Engineer: The target is a Rap1a immunity protein domain-containing protein from Vibrio, possibly just one domain of it: MFRRIFIGLTLAVVANSASAYFYNGNDLREPLKEYRKAEREDPNTDYTQAWNFRGYVYGVYDATDSEYCTPRDFGGHQLMAVVAKYIEDNPQLWSKPADELVGSAIKAAFPCD

The starting design is a 63-residue minibinder: GEALIAHLKAIIKLVEDSPDNRLKRQLKRDLRKVKDLIRRGASSSKIINAAAKIEYLVDDHLN

Where do they meet?

Analyst: Mainly along the binder's third helix, which lies against target Tyr47, Trp51, Arg54, Tyr58 and His77, an aromatic surface with a positive charge in it. All structures and binding outcomes here are computational estimates, and none has been measured.

Engineer: Is it true that p.Asp59His in the binder would leave binding unaffected?

Analyst: No, predicted binding rises, and this becomes the working design. Asp59 forms a salt bridge with target Arg54 and a hydrogen bond to Tyr58. Histidine packs against both, stays on Trp51 and hydrogen-bonds to Arg54. A polar ring may suit this patch, though the binder also shifts, losing contacts with target Arg4, Ile7 and Thr10.

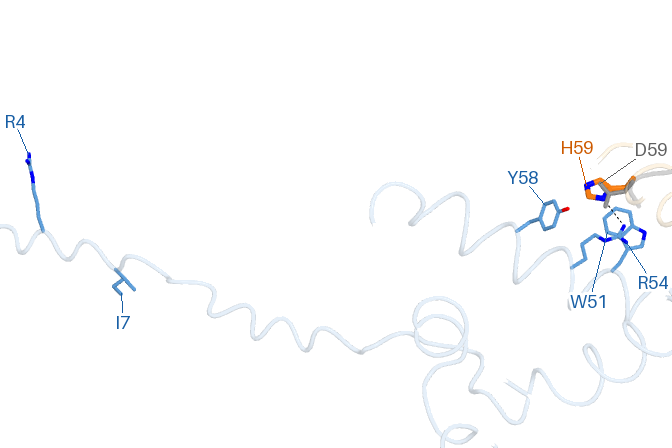
Binder p.Asp59His, with the old side chain gray, the new one orange, and target residues including Trp51, Arg54 and Tyr58 blue. Dashes in these pictures mark polar contacts in a single prediction; only those that persist from model to model count as bonds in the text.

Engineer: Is binding preserved, improved or reduced following p.Lys53Tyr/p.Asp60Glu?

Analyst: Sharply reduced, in the prediction. Lys53 rests on target Tyr47, and Asp60 pairs with target Arg54. The variant cannot be placed reliably, so its contacts offer no explanation, and neither change can be singled out.

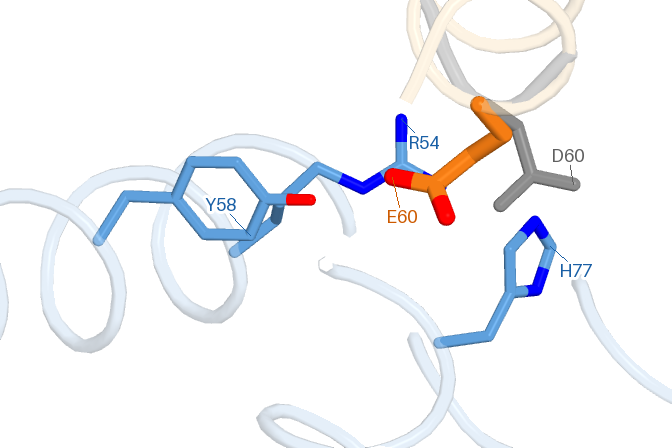
Binder p.Asp60Glu, overlaid on the earlier pose, near target Arg54, Tyr58 and His77.

Engineer: Should p.Ile48Leu/p.Glu55Lys be avoided?

Analyst: Yes, predicted binding drops. Binder position 48 loses a glancing contact with target Thr48, while Lys55 lies against target Trp51 as glutamate does. The charge reversal might matter, but the contacts don't settle it.

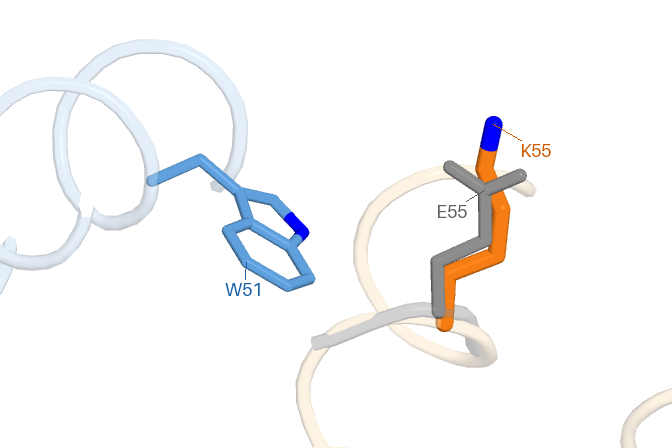
Binder p.Glu55Lys beside target Trp51.

Engineer: I'm thinking about p.Tyr56Phe/p.Asn63His. Worth it?

Analyst: Probably not; binding is predicted to fall. Phe56 keeps the ring's place among target Ala38, Tyr47, Ala50, Trp51 and Arg54, but lacks the hydroxyl that bonds to Arg54. His63 keeps a backbone bond to target Gly76 but leaves Tyr58, and binder His59 loses its bond to Arg54. Either change could be responsible.

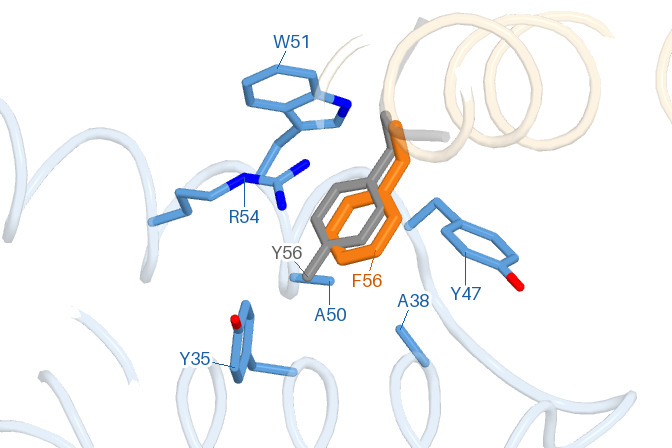
Binder p.Tyr56Phe among target Tyr47, Trp51 and Arg54.

Engineer: True or false: p.Asp60Gly makes it a weaker binder in the model.

Analyst: False, it is predicted to be stronger, and it joins His59 in the working design. Glycine keeps the backbone hydrogen bond to target His77 but gives up the salt bridge to Arg54, and binder Tyr56 loses its side-chain bond to that arginine. Those losses don't explain a gain; perhaps a side chain here costs more in crowding or lost hydration than it returns.

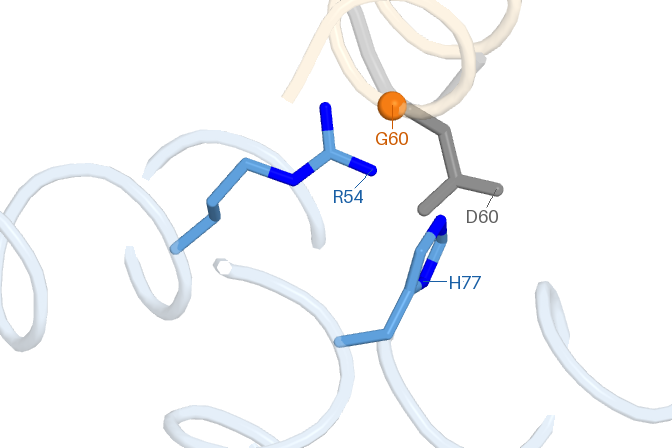
Binder p.Asp60Gly beside target Arg54 and His77.

Engineer: Does p.Asn49Trp improve binding, or is it a liability?

Analyst: It's a severe predicted liability. Asn49 hydrogen-bonds to the backbone of target Thr45 and Tyr47, and with tryptophan no reliable complex emerges. A bulky ring probably cannot reproduce the small amide's fit.

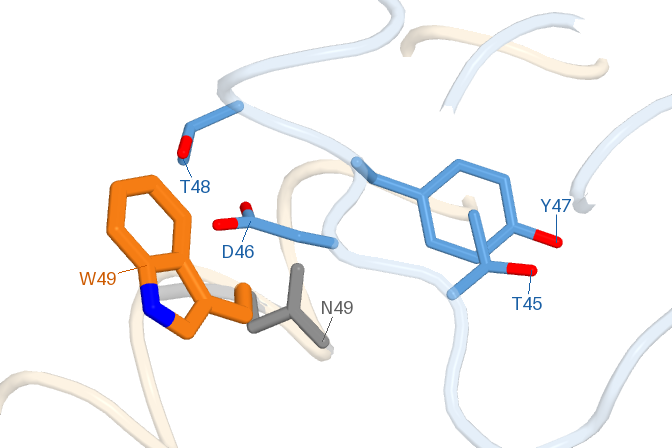
Binder p.Asn49Trp, overlaid on the earlier pose, near target Thr45 and Tyr47.

Engineer: Would p.Arg22Asp/p.Gly60Lys leave binding unaffected?

Analyst: No, computed binding drops steeply. Arg22, on the binder's second helix, forms a salt bridge with target Glu41, whereas the acidic Asp22 finds no stable partner. Lys60 pairs with target Glu39 but loses the backbone bond to His77. Either loss could matter.

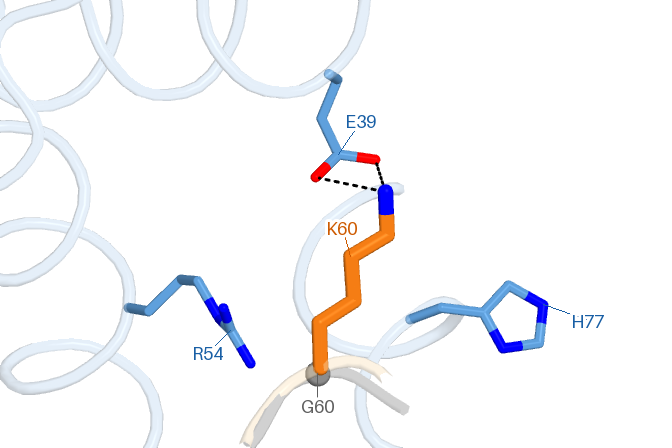
Binder p.Gly60Lys with target Glu39, Arg54 and His77.

Engineer: Is binding preserved, improved or reduced with p.Gly60Trp?

Analyst: Reduced, by prediction. Tryptophan keeps the backbone bond to target His77 and adds packing against Tyr35, Arg54, His77 and Met80. More contact doesn't help, which fits the idea that a side chain here carries a cost.

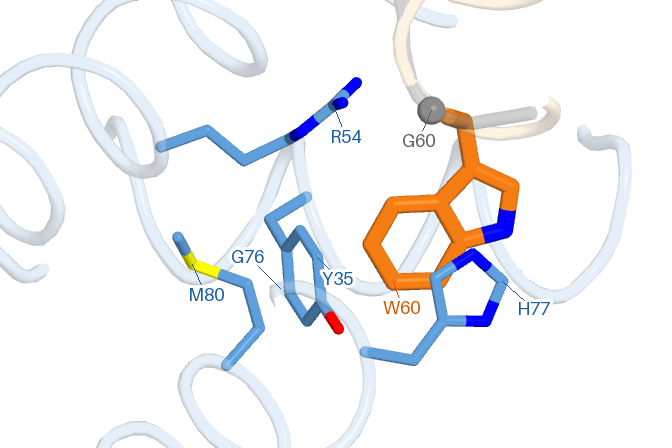
Binder p.Gly60Trp among target Tyr35, Arg54, His77 and Met80.

Engineer: Should I avoid p.Ala52Leu/p.Tyr56Ser?

Analyst: Yes, predicted binding falls sharply, with no dependable placement of the binder. Ala52 sits against target Tyr47, and Tyr56 fills the space between target Ala38, Tyr47, Trp51 and Arg54. Leucine may crowd the first site, or serine may leave the second empty.

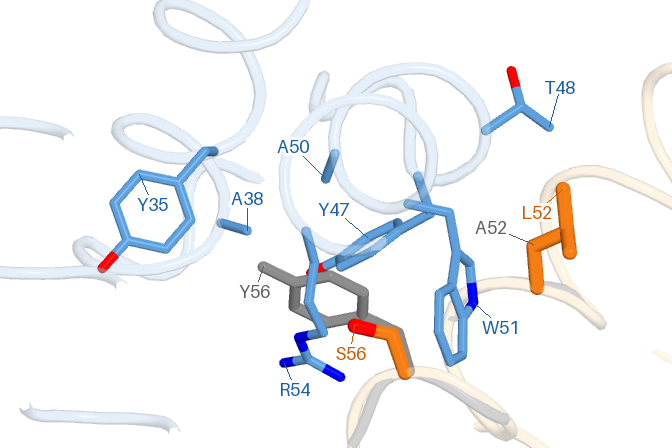
Binder p.Ala52Leu/p.Tyr56Ser, overlaid on the earlier pose, near target Tyr47, Trp51 and Arg54.

Engineer: Is p.Asn49Gln/p.His59Phe worth trying?

Analyst: Probably not; a large loss is predicted. The longer Gln49 still bonds to the backbone of target Tyr47 but trades Thr45 for Asp46. Phe59 packs against target Trp51, Arg54 and Tyr58 without histidine's hydrogen bond, and binder Gly60 loses its bond to target His77. The two changes' effects can't be separated.

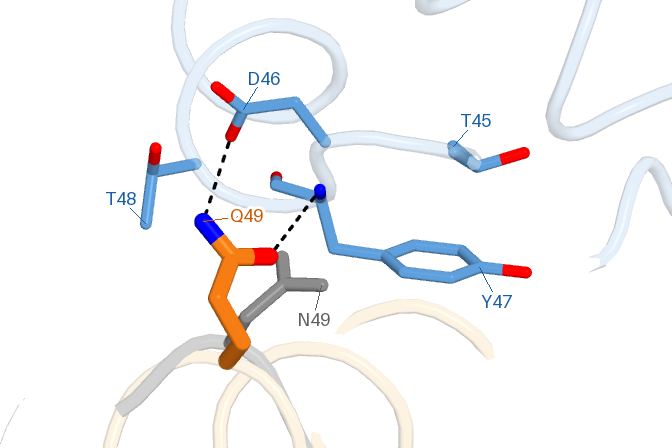
Binder p.Asn49Gln beside target Thr45, Asp46 and Tyr47.

Engineer: True or false: p.Glu55Tyr weakens predicted binding.

Analyst: True, it is predicted to be much weaker. Glu55 leans on target Trp51, while tyrosine makes no lasting contact, and binder Ala52 loses its backbone hydrogen bond to Trp51. The large ring may disturb how the helix sits there.

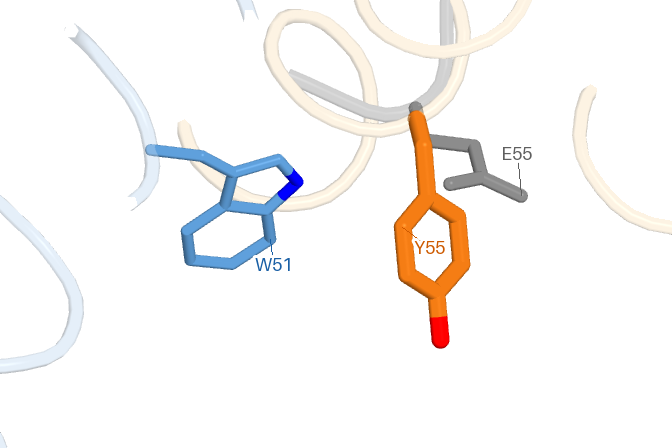
Binder p.Glu55Tyr near target Trp51.

Engineer: Does p.Asn63Leu help, or is it a liability?

Analyst: It's a predicted liability. Asn63, the binder's last residue, makes a backbone-to-backbone hydrogen bond with target Gly76. Leucine replaces that with packing against target Tyr58, Gly76 and His77, so hydrophobic contact seems a poor substitute for a polar link here.

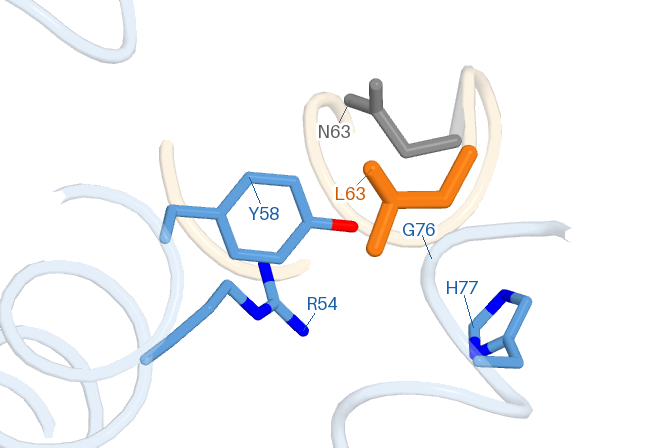
Binder p.Asn63Leu near target Tyr58, Gly76 and His77, with the old binder overlaid on the new pose.

Engineer: Is it true that p.Ala52Arg/p.Gly60Asp would leave binding as it is?

Analyst: No, modelled binding drops a long way. Arg52 stays on target Tyr47 and adds a hydrogen bond to Thr48, and Asp60 restores the salt bridge to target Arg54, but binder Tyr56 loses its backbone bond to Arg54. Aspartate already trails glycine at 60; the share due to Arg52 is unknown.

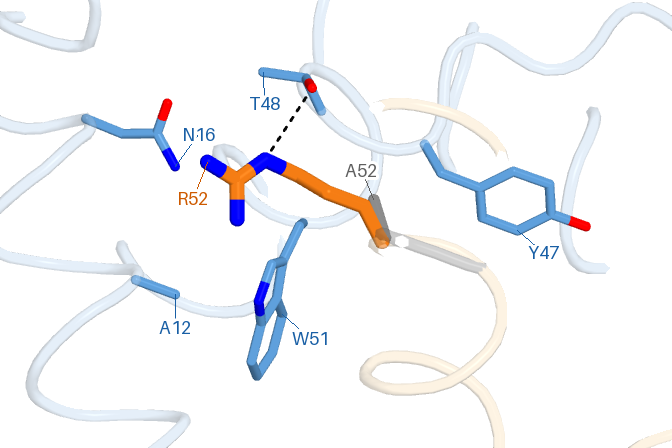
Binder p.Ala52Arg near target Tyr47, Thr48 and Trp51, with the old binder overlaid on the new pose.

Engineer: Following p.Tyr56Trp, is binding preserved, improved or reduced?

Analyst: It is predicted to be reduced. Tryptophan keeps tyrosine's neighbours and reaches target Tyr35, but loses the backbone bond to Arg54. Binder His59 switches its hydrogen bond from target Arg54 to Tyr58, and binder Asn63 lets go of target Gly76. The larger ring appears to unsettle the surrounding bonds.

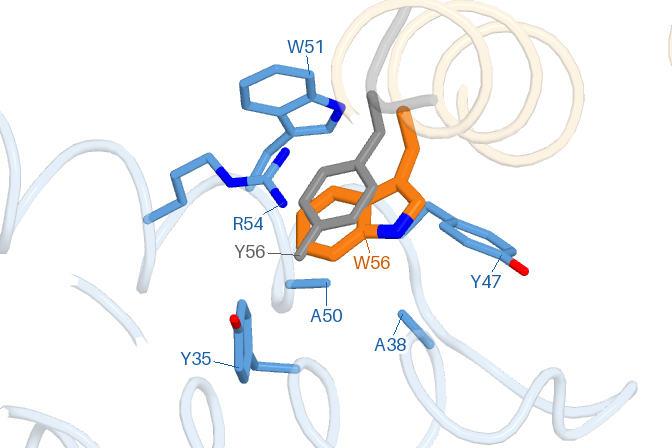
Binder p.Tyr56Trp among target Tyr35, Tyr47, Trp51 and Arg54.

Engineer: Should p.His59Glu be avoided?

Analyst: Yes, expected binding drops. Like histidine, glutamate touches target Trp51 and Tyr58, and it gains a salt bridge to Arg54 and a hydrogen bond to Tyr58. Both acids now trail histidine, suggesting that its polar ring matters more than charge pairing.

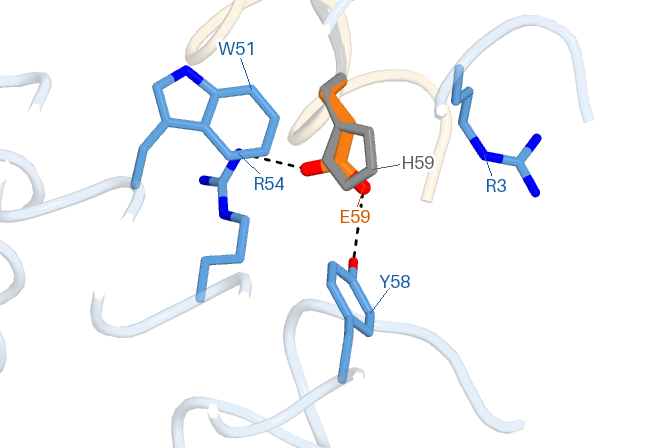
Binder p.His59Glu near target Trp51, Arg54 and Tyr58, with the old binder overlaid on the new pose.

Engineer: I'm considering p.Glu55Ser/p.Asn63Ser. Worth it?

Analyst: Probably, yes. A gain is predicted, and both serines enter the working design. Ser55 keeps the packing against target Trp51 and adds a hydrogen bond to it. Ser63 exchanges the backbone bond to target Gly76 for packing and a hydrogen bond with Tyr58. Small hydroxyl side chains plausibly suit the polar groups on those rings, though neither change can be credited alone.

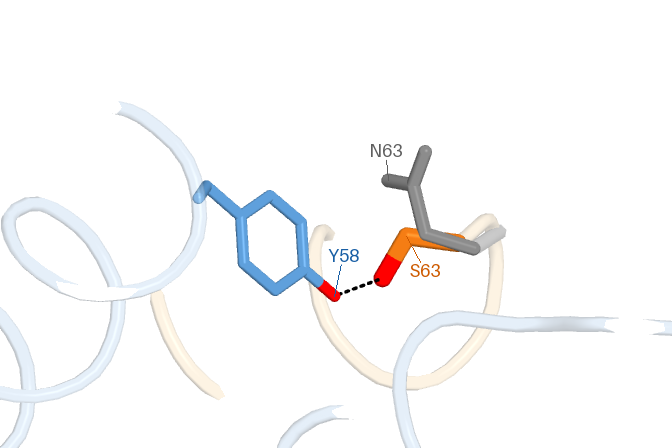
Binder p.Asn63Ser beside target Tyr58.

Engineer: True or false: p.His59Met weakens modelled binding.

Analyst: True, and the predicted loss is large. Methionine holds on to target Trp51 but loses histidine's packing against Tyr58 and its bond to Arg54. A flexible, nonpolar chain apparently cannot tie those residues together.

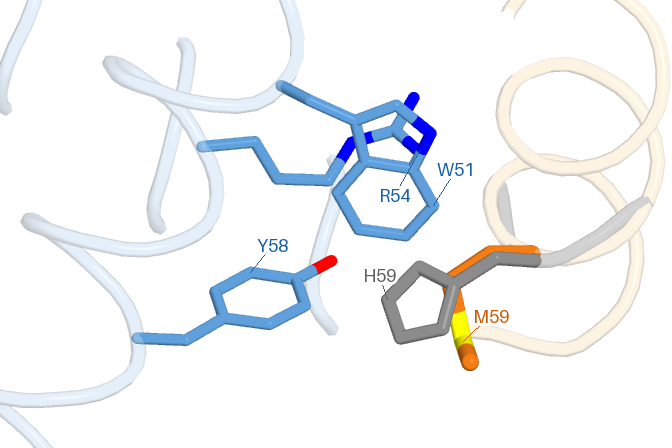
Binder p.His59Met with target Trp51, Arg54 and Tyr58.

Engineer: Does p.His59Asp/p.Gly60Asp improve binding, or is it a liability?

Analyst: It's a major predicted liability. Both aspartates form salt bridges to target Arg54, with side-chain hydrogen bonds to Tyr58 and His77 respectively, while binder Ser63 shifts its packing from target Tyr58 to Gly76. This undoes two earlier gains; neighbouring acids may repel each other and be costly to bury.

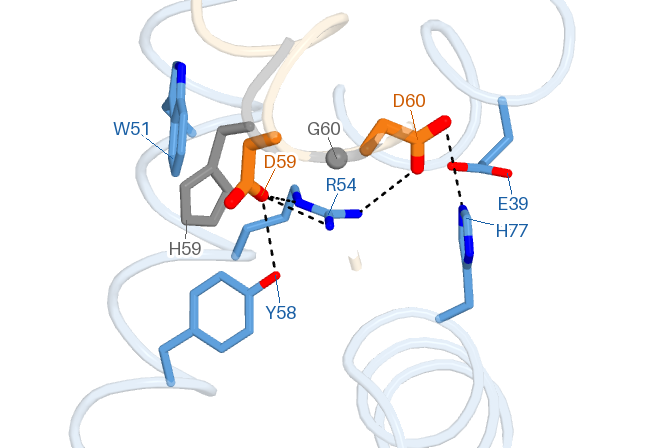
Binder p.His59Asp/p.Gly60Asp with target Trp51, Arg54, Tyr58 and His77.

Engineer: With the serines in place, would p.Tyr56Trp leave binding unaffected?

Analyst: No, predicted binding falls, this time steeply. Trp56 again reaches target Tyr35 and loses its backbone bond to Arg54, and binder His59 again switches partners. Binder Ser63 also loses its bond to target Tyr58, and binder Arg22 its salt bridge to target Glu41, which may explain the larger drop.

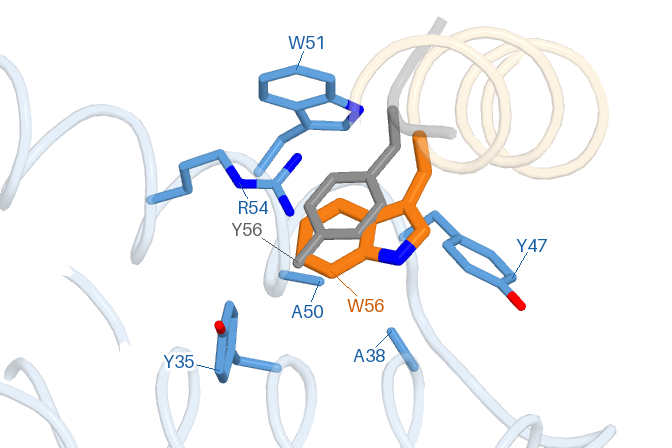
Binder p.Tyr56Trp with target Tyr35, Tyr47, Trp51 and Arg54.

Engineer: Which design comes out best overall?

Analyst: The one carrying p.Glu55Ser/p.Asp59His/p.Asp60Gly/p.Asn63Ser. It is predicted to bind far better than the start, with a confidently modelled interface: GEALIAHLKAIIKLVEDSPDNRLKRQLKRDLRKVKDLIRRGASSSKIINAAAKISYLVHGHLS

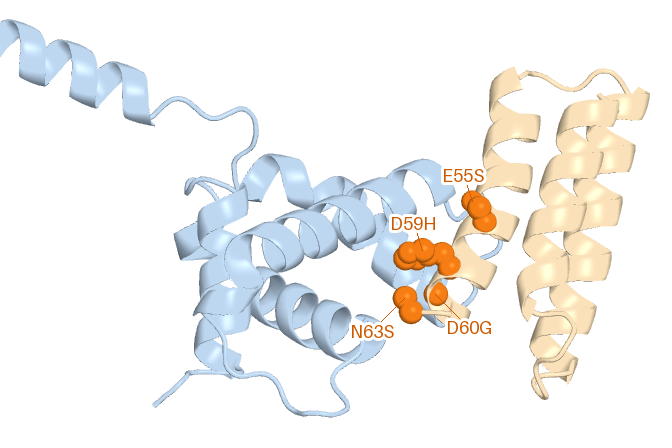
The final complex, with the target pale blue, the binder pale orange and side chains that differ from the start as orange spheres.

Engineer: So what does this target want from a binder?

Analyst: The predictions favor a helix with Tyr56 seated among target Tyr47, Trp51 and Arg54, and the polar ring of His59 linking target Trp51, Arg54 and Tyr58. Around these they favor small residues: glycine at 60 by target His77, and serines at 55 and 63, tested only together, bonding to target Trp51 and Tyr58. The short amide of binder Asn49 seems worth keeping against the target backbone. So do binder Ala52 and Lys53 on target Tyr47, and binder Arg22 opposite target Glu41, though these are only varied alongside other changes.

The predictions disfavor tryptophan at binder positions 49, 56 and 60, tyrosine at 55, methionine at 59, leucine at 63, and acids at 59 or 60, even when they pair with target Arg54. On this surface, extra contacts and salt bridges are poor guides to predicted binding.